The surface this nanobody covers on its target, a DUF905 family protein from Enterobacteriaceae, combines strands bearing tryptophans and arginines with loops bearing histidines, acidic residues and hydrophobic side chains.

Target sequence: MLPSDTFTRQDAERVVSAYDRVAIEDDLHTHFRLAIRDAEGQLIWRVWNFEPGAGQGLNHYLQRYGVKK

Starting nanobody: EVQLAESGGGLVEPGGSLRLSCAASGRISGVKLFGWGRQAPGKQRELVATILVDGITGYVDSVKGRFTISRDNAKNTVYLQMNSLKPEDTAVYYCNAYSKSRGVQGSESWGQGTQVTVSS

Backbone model:
Amino acid sequence: MLPSDTFTRQDAERVVSAYDRVAIEDDLHTHFRLAIRDAEGQLIWRVWNFEPGAGQGLNHYLQRYGVKK
Amino acid sequence: EVQLAESGGGLVEPGGSLRLSCAASGRISGVKLFGWGRQAPGKQRELVATILVDGITGYVDSVKGRFTISRDNAKNTVYLQMNSLKPEDTAVYYCNAYSKSRGVQGSESWGQGTQVTVSS
């Protein structure tokens, strides 16, 4: 799970390694998005890592829709 | 909502330069990030450069060192200076604005696009 506010690339990489259909997207190095998609590739949720509450929001969708590897 | 209007595209030889402009209007005060994306034929649109409102810039590896994003807050205009252009840079370039974390559709605006073609 992510820290509740903003999160680092290292935080995001742990989540990507633990869940199916979770990926870092739009990686501009200084910031990036973390996205959850369904089996058909449709976006469920996406957030920039710099947003206030980003981790809490993404963790909520991971709990609802996440598929652990 | 944020309206975005791109200009400055065209045909240029390899190694050449272009400067794209994006005029932003509407609810600009809520924007957290401006960016430029591009879509080559048969490919998905990708962000290539972004600028946060605090001035932090980001670039993908394929354009880093060649492209520079900047903004003029007084004119509400975002620029993309493209140098050392290559044929693989050929695409429609779109201006992007991100305002808040409401989800995919409600927080992001794209312009209509401007064609950049790099060919001999």
């Amino acid at each position: 799970m992510l820290p509740s506010d903003t999160f680092t690339r290292q935080d995001a990489e742990r989540v990507v390694s633990a869940y199916d259909r979770v990926a870092i997207e739009d990686d501009l190095h200084t910031h990036f998005r973390l996205a959850i998609r369904d089996a058909e590739g449709q976006l469920i949720w996406r957030v920039w890592n710099f947003e206030p509450g980003a981790g809490q929001g993404l963790n909520h969708y991971l709990q609802r829709y996440g598929v652990k590897k | 909502e944020v309206q975005l209007a791109e200009s400055g595209g065209g045909l240029v030889e390899p190694g050449g330069s272009l400067r794209l402009s994006c005029a932003a209007s509407g609810r600009i005060s809520g924007v957290k990030l401006f960016g430029w994306g591009r879509q080559a034929p048969g490919k998905q649109r990708e962000l290539v450069a972004t600028i946060l409102v605090d001035g932090i810039t980001g670039y993908v590896d394929s354009v880093k060192g060649r492209f520079t994003i900047s903004r003029d807050n007084a004119k509400n205009t975002v620029y993309l200076q493209m140098n050392s252009l290559k044929p693989e840079d050929t695409a429609v370039y779109y201006c992007n604005a991100y305002s808040k974390s409401r989800g995919v559709q409600g927080s992001e605006s794209w312009g209509q696009g401007t064609q950049v073609t790099v060919s001999s």

All structures and binding effects here are computed predictions, not experimental findings. Numbering is sequential along each chain and follows no antibody scheme. Each variant is built on the best design so far, the incumbent, and compared with it.

## Variant 1

Problem: Would you expect L to K at position 33, I to V at 56 and G to N at 103 to help engagement?

Solution: No, they are predicted to hinder it. In CDR1, K33 still meets target W48 and F50, but its charge may suit those rings less well. CDR2 residue 56 shifts from target T30 to H31, and CDR3 residue 103 stops grazing target W45. Salt bridges to target E51 and R46 also disappear. No single edit can be blamed.

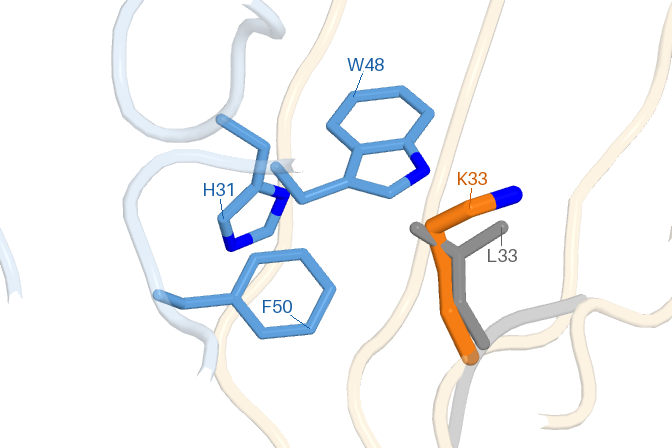
L to K at position 33, with the old side chain gray, the new one orange, and target H31, W48 and F50 blue. Each close-up shows one of several predicted models, with close polar atoms joined by dashes; a bond that most other predictions lack is treated as absent in the text.

## Variant 2

Problem: Does E to P at position 108 reduce affinity?

Solution: Yes, predicted affinity decreases. In CDR3, E108 forms salt bridges with target R33 and R46. Uncharged proline makes no lasting contact, which probably explains the decline. Binder K32 also loses target E51.

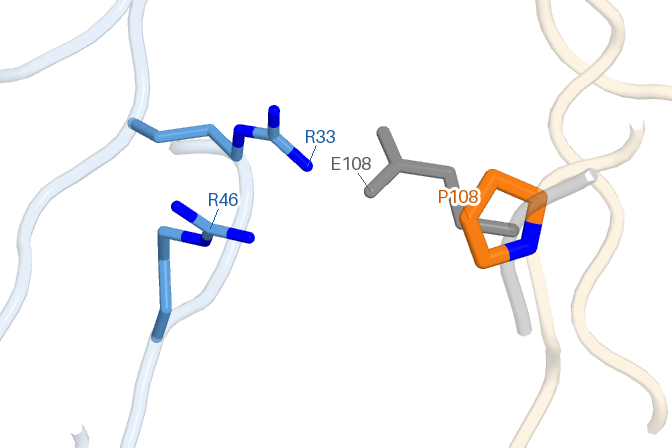
E to P at position 108, with target R33 and R46.

## Variant 3

Problem: Consider Y to H at position 98. Does it raise, lower or preserve binding?

Solution: It lowers predicted binding. In CDR3, Y98 lies against target W48 and E51 and hydrogen-bonds to E51. Histidine keeps only W48, perhaps because it lacks the reach of tyrosine's hydroxyl.

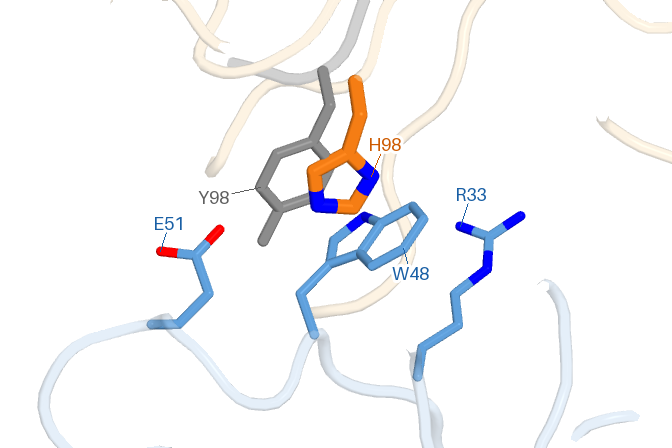
Y to H at position 98, with target R33, W48 and E51.

## Variant 4

Problem: Is T to L at position 57 better, worse or the same as the incumbent?

Solution: About the same, as modelled. This CDR2 residue hydrogen-bonds to target T30 through its backbone, which leucine does too, so the side chain seems to matter little.

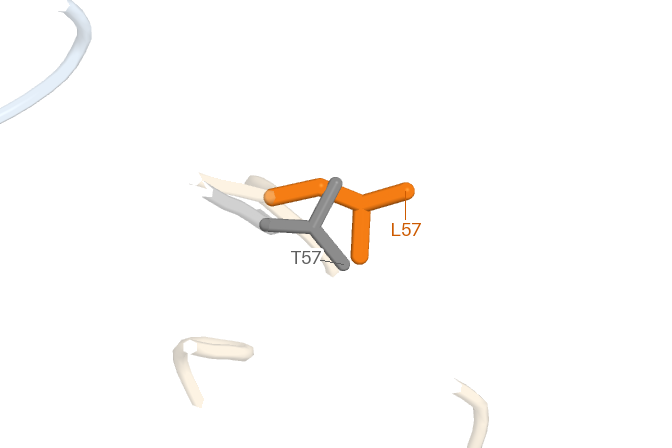
T to L at position 57.

## Variant 5

Problem: Suppose we introduce T to V at position 50, K to R at 100 and E to G at 108. What happens to binding?

Solution: Predicted binding decreases sharply, and no reliable complex emerges. In the incumbent, CDR2's T50 rests on target L28 and hydrogen-bonds to H31, while CDR3's K100 only brushes target E51. Valine lacks threonine's hydroxyl, and glycine cannot pair with the target arginines. Either loss could contribute.

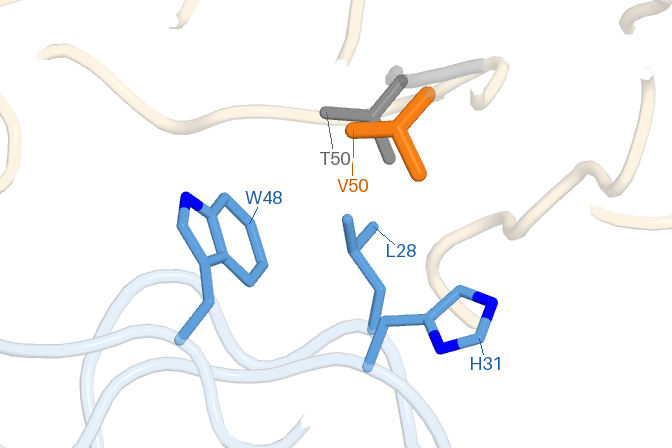
T to V at position 50, with target L28, H31 and W48.

## Variant 6

Problem: Would ordering Y to R at position 98 give us a better binder?

Solution: No, a far worse one is predicted, with no dependable placement on the target. Arginine could in principle pair with target E51, but it probably cannot replace tyrosine's ring against W48.

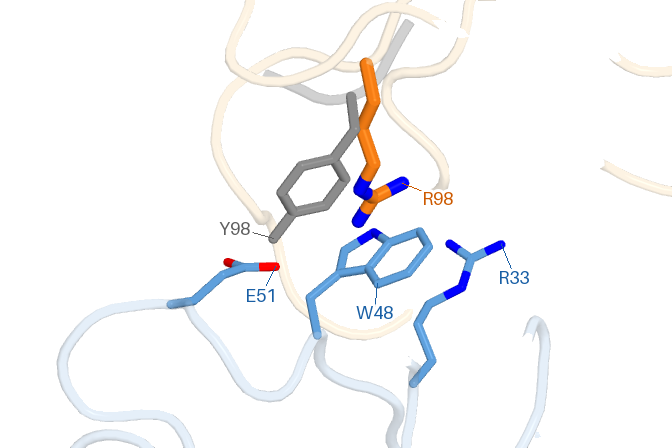
Y to R at position 98, with target R33, W48 and E51.

## Variant 7

Problem: Would you expect L to M at position 52, I to L at 56 and G to P at 58 to help engagement?

Solution: No, these CDR2 edits are expected to hinder it greatly. M52 keeps leucine's contacts with target H31 and F50, while residue 56 leaves target T30. P58 presses on target L28 and H31, which glycine only skimmed. Binder T50 loses its hydrogen bond, and K100 replaces K32 in pairing with target E51. Proline may distort the fit, but its effect is not isolated.

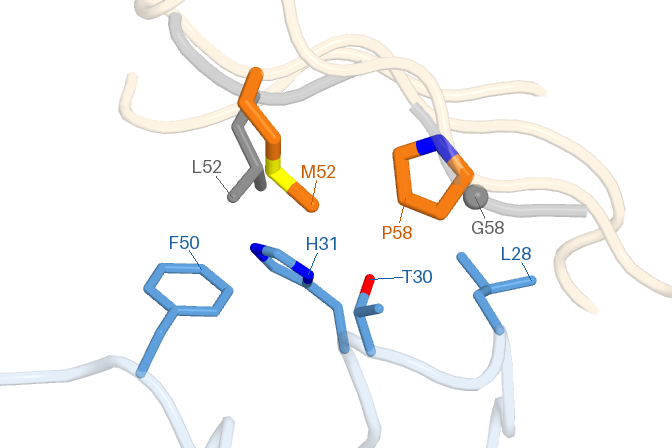
L to M at position 52 and G to P at 58, with target L28, T30, H31 and F50.

## Variant 8

Problem: Does S to Y at position 101 reduce affinity?

Solution: No, predicted affinity seems steady. This CDR3 serine scarcely reaches target E51, and tyrosine finds no stable partner. Binder K32 loses its salt bridge to target E51, suggesting that this pairing is dispensable.

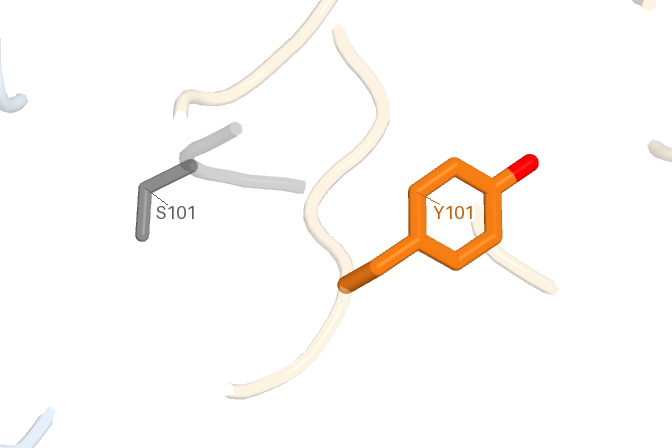
S to Y at position 101, with the old binder laid onto the new pose.

## Variant 9

Problem: Consider G to S at position 103. Does it raise, lower or preserve binding?

Solution: It roughly preserves predicted binding. Glycine only grazes target W45 and serine makes no persistent contact, so little seems to be at stake.

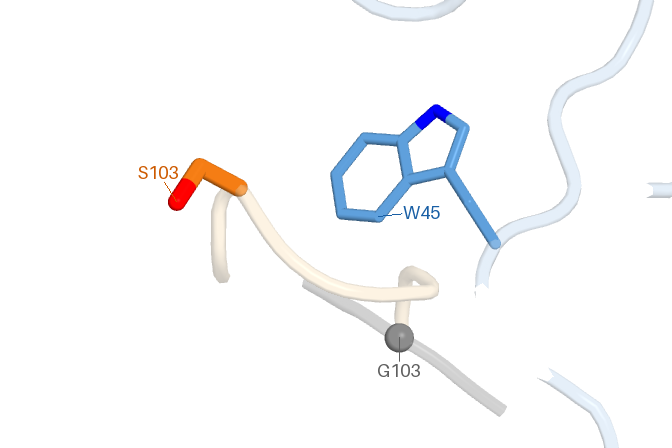
G to S at position 103, with target W45 and the old binder laid onto the new pose.

## Variant 10

Problem: Is E to D at position 108 better, worse or the same as the incumbent?

Solution: Better, by prediction, and it becomes the incumbent. Aspartate keeps the salt bridges to target R33 and R46, while binder K32 again loses target E51. The contacts alone do not explain the gain, though a shorter acid may sacrifice less flexibility on binding.

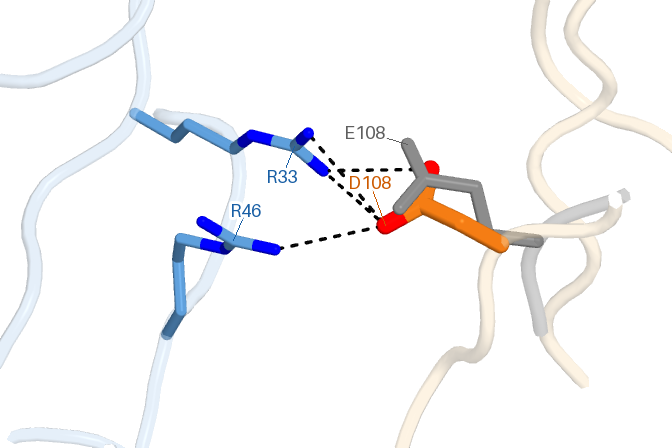
E to D at position 108, with target R33 and R46.

## Variant 11

Problem: Suppose we introduce L to Q at position 52. What happens to binding?

Solution: Predicted binding stays about level. Glutamine retains the packing against target H31 and F50 and adds a hydrogen bond to H31. The cost of stripping water from its amide may cancel that benefit.

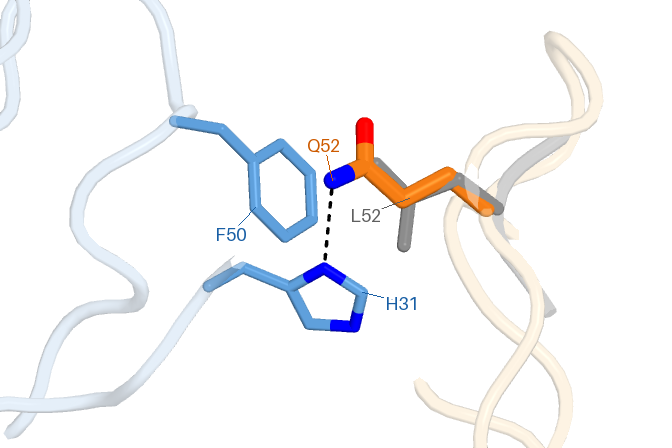
L to Q at position 52, with target H31 and F50.

## Variant 12

Problem: Would ordering I to L at position 56, Y to I at 59 and Y to M at 98 give us a better binder?

Solution: No, a far worse one is predicted, and its position on the target is uncertain. In the incumbent's CDR2, I56 lightly touches target T30 and H31, and Y59 bonds backbone to backbone with target L28. Losing the ring and hydroxyl of binder Y98 is a plausible cause, but this variant cannot separate the edits.

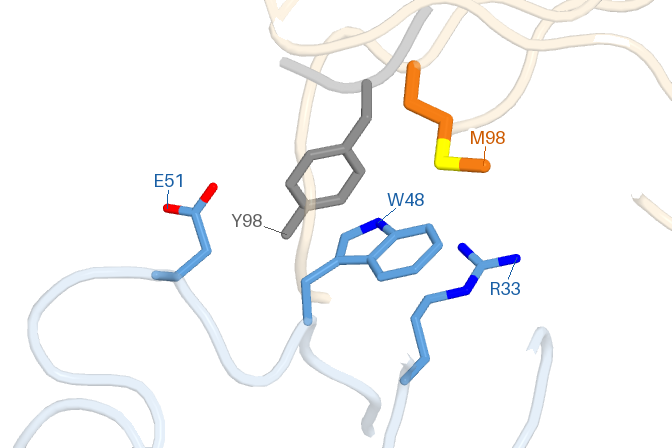
Y to M at position 98, with target R33, W48 and E51.

## Variant 13

Problem: Would you expect L to D at position 33, G to N at 58 and Y to V at 59 to help engagement?

Solution: No, they are predicted to hinder it severely, leaving no trustworthy complex to inspect. Aspartate puts a charge where leucine met target W48 and F50, and asparagine adds bulk beside the backbone bond to target L28. Either could hurt, and valine's share is unknown.

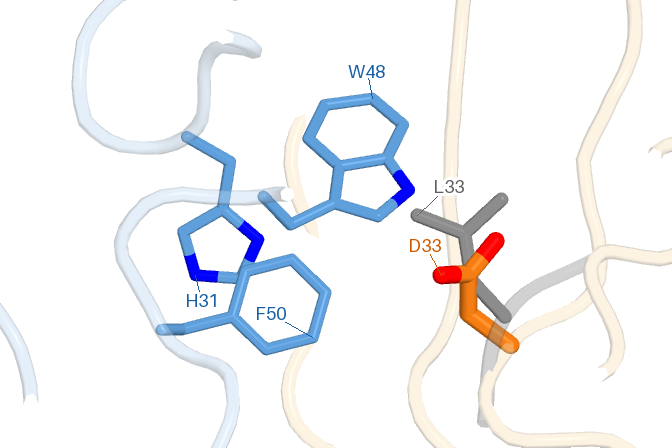
L to D at position 33, with target H31, W48 and F50.

## Variant 14

Problem: Does Y to M at position 98 alone reduce affinity?

Solution: Yes, predicted affinity falls steeply, without a credible bound arrangement. Methionine offers neither a ring for target W48 nor a hydroxyl for E51, so hydrophobicity alone appears insufficient. This edit could account for variant 12's result.

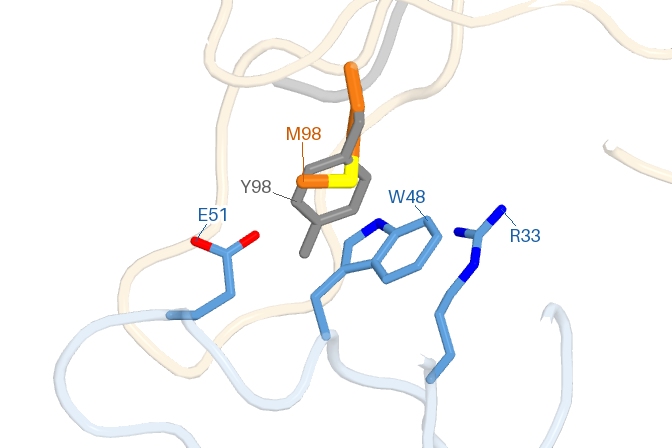
Y to M at position 98, with target R33, W48 and E51.

## Variant 15

Problem: Consider I to S at position 56, Y to N at 59 and Q to M at 105. Do they raise, lower or preserve binding?

Solution: They raise predicted binding and join D108 in the new incumbent. S56 turns a faint contact into a hydrogen bond with target H31, and N59 keeps the backbone bond to target L28. In CDR3, where glutamine met target W45, the more hydrophobic M105 spreads across L43, W45 and R46. Binder V60 gains target L28, while binder K100 leaves target E51. Both the new bond and the broader packing may help, but neither is tested alone.

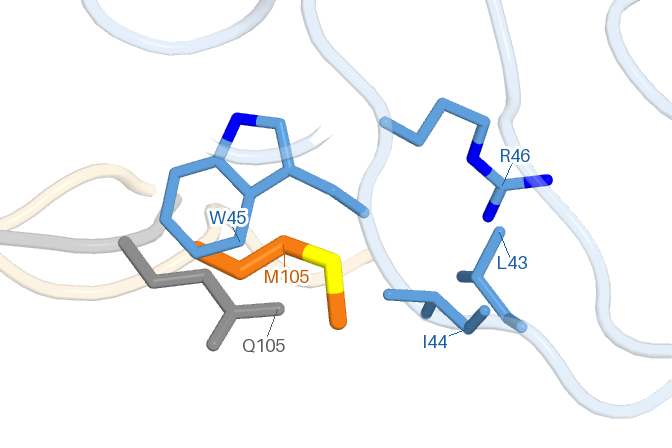
Q to M at position 105, with target L43, I44, W45 and R46.

## Variant 16

Problem: Is G to A at position 58 better, worse or the same as the incumbent?

Solution: Worse, as computed. Alanine gains packing against target L28 and H31, but binder S56, T57 and N59 lose their hydrogen bonds to target H31, T30 and L28, respectively. Even a methyl group seems to wedge the chains apart.

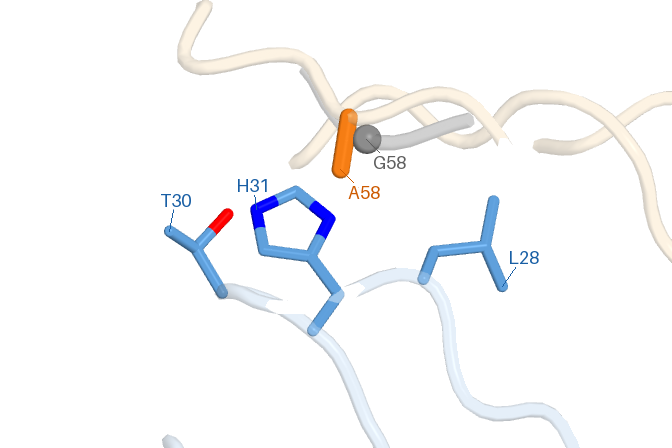
G to A at position 58, with target L28, T30 and H31.

## Variant 17

Problem: Suppose we introduce L to P at position 52, T to I at 57 and V to P at 104. What happens to binding?

Solution: Predicted binding decreases sharply. P52 still meets target H31 and F50, I57 keeps the backbone bond to target T30, and CDR3's P104 sits more firmly on target W45. Binder M105 loses target R46, while binder K100 pairs with target E51. These contacts do not explain so large a drop; the prolines may strain the backbone.

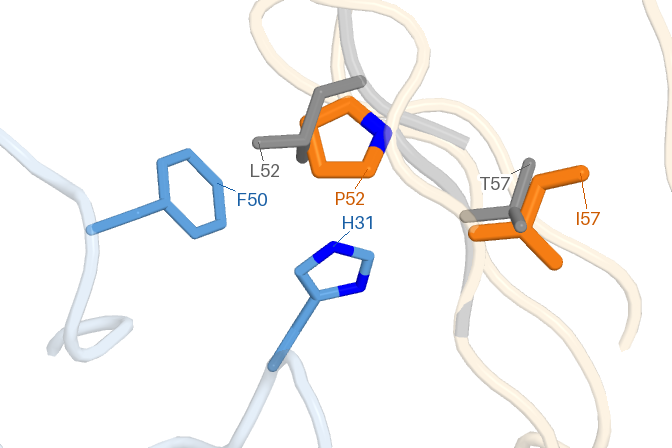
L to P at position 52 and T to I at 57, with target H31 and F50.

## What this target wants

The best design is variant 15, predicted to bind far better than the start, with moderate confidence in its modelled interface. It carries I to S at position 56, Y to N at 59, Q to M at 105 and E to D at 108.

Final nanobody: EVQLAESGGGLVEPGGSLRLSCAASGRISGVKLFGWGRQAPGKQRELVATILVDGSTGNVDSVKGRFTISRDNAKNTVYLQMNSLKPEDTAVYYCNAYSKSRGVMGSDSWGQGTQVTVSS

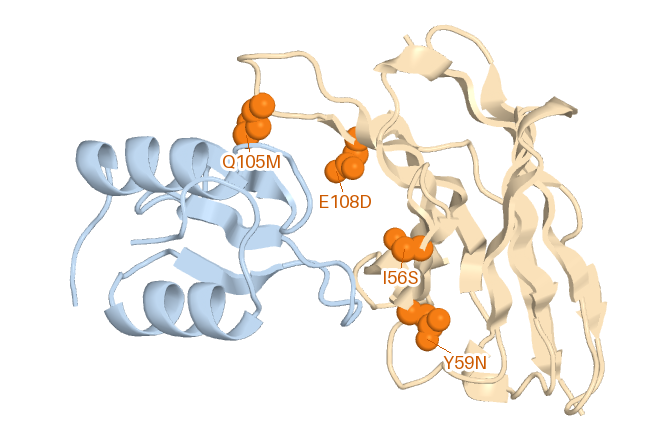
The final complex, with the target pale blue, the binder pale orange and side chains that differ from the start as orange spheres.

The predictions favor tyrosine at binder position 98 against target W48 and E51, and an acid at 108, preferably aspartate, facing target R33 and R46. They also appear to favor a hydrophobic residue at binder position 33 against target W48 and F50. Serine at 56, asparagine at 59 and methionine at 105 are favored as a set, which adds a hydrogen bond to target H31 and wider packing around W45.

Along the target loop from L28 to H31, the favored binder keeps hydrogen bonds from T50, framework D61 and the backbones of 57 and 59, with glycine at 58 apparently allowing a close approach. Position 52 accepts leucine or glutamine, and 57, 101 and 103 tolerate the single edits tried. The predictions argue against replacing Y98, removing the acid at 108 or adding bulk at 58, and more tentatively against a charge at 33 or new prolines in the binding loops.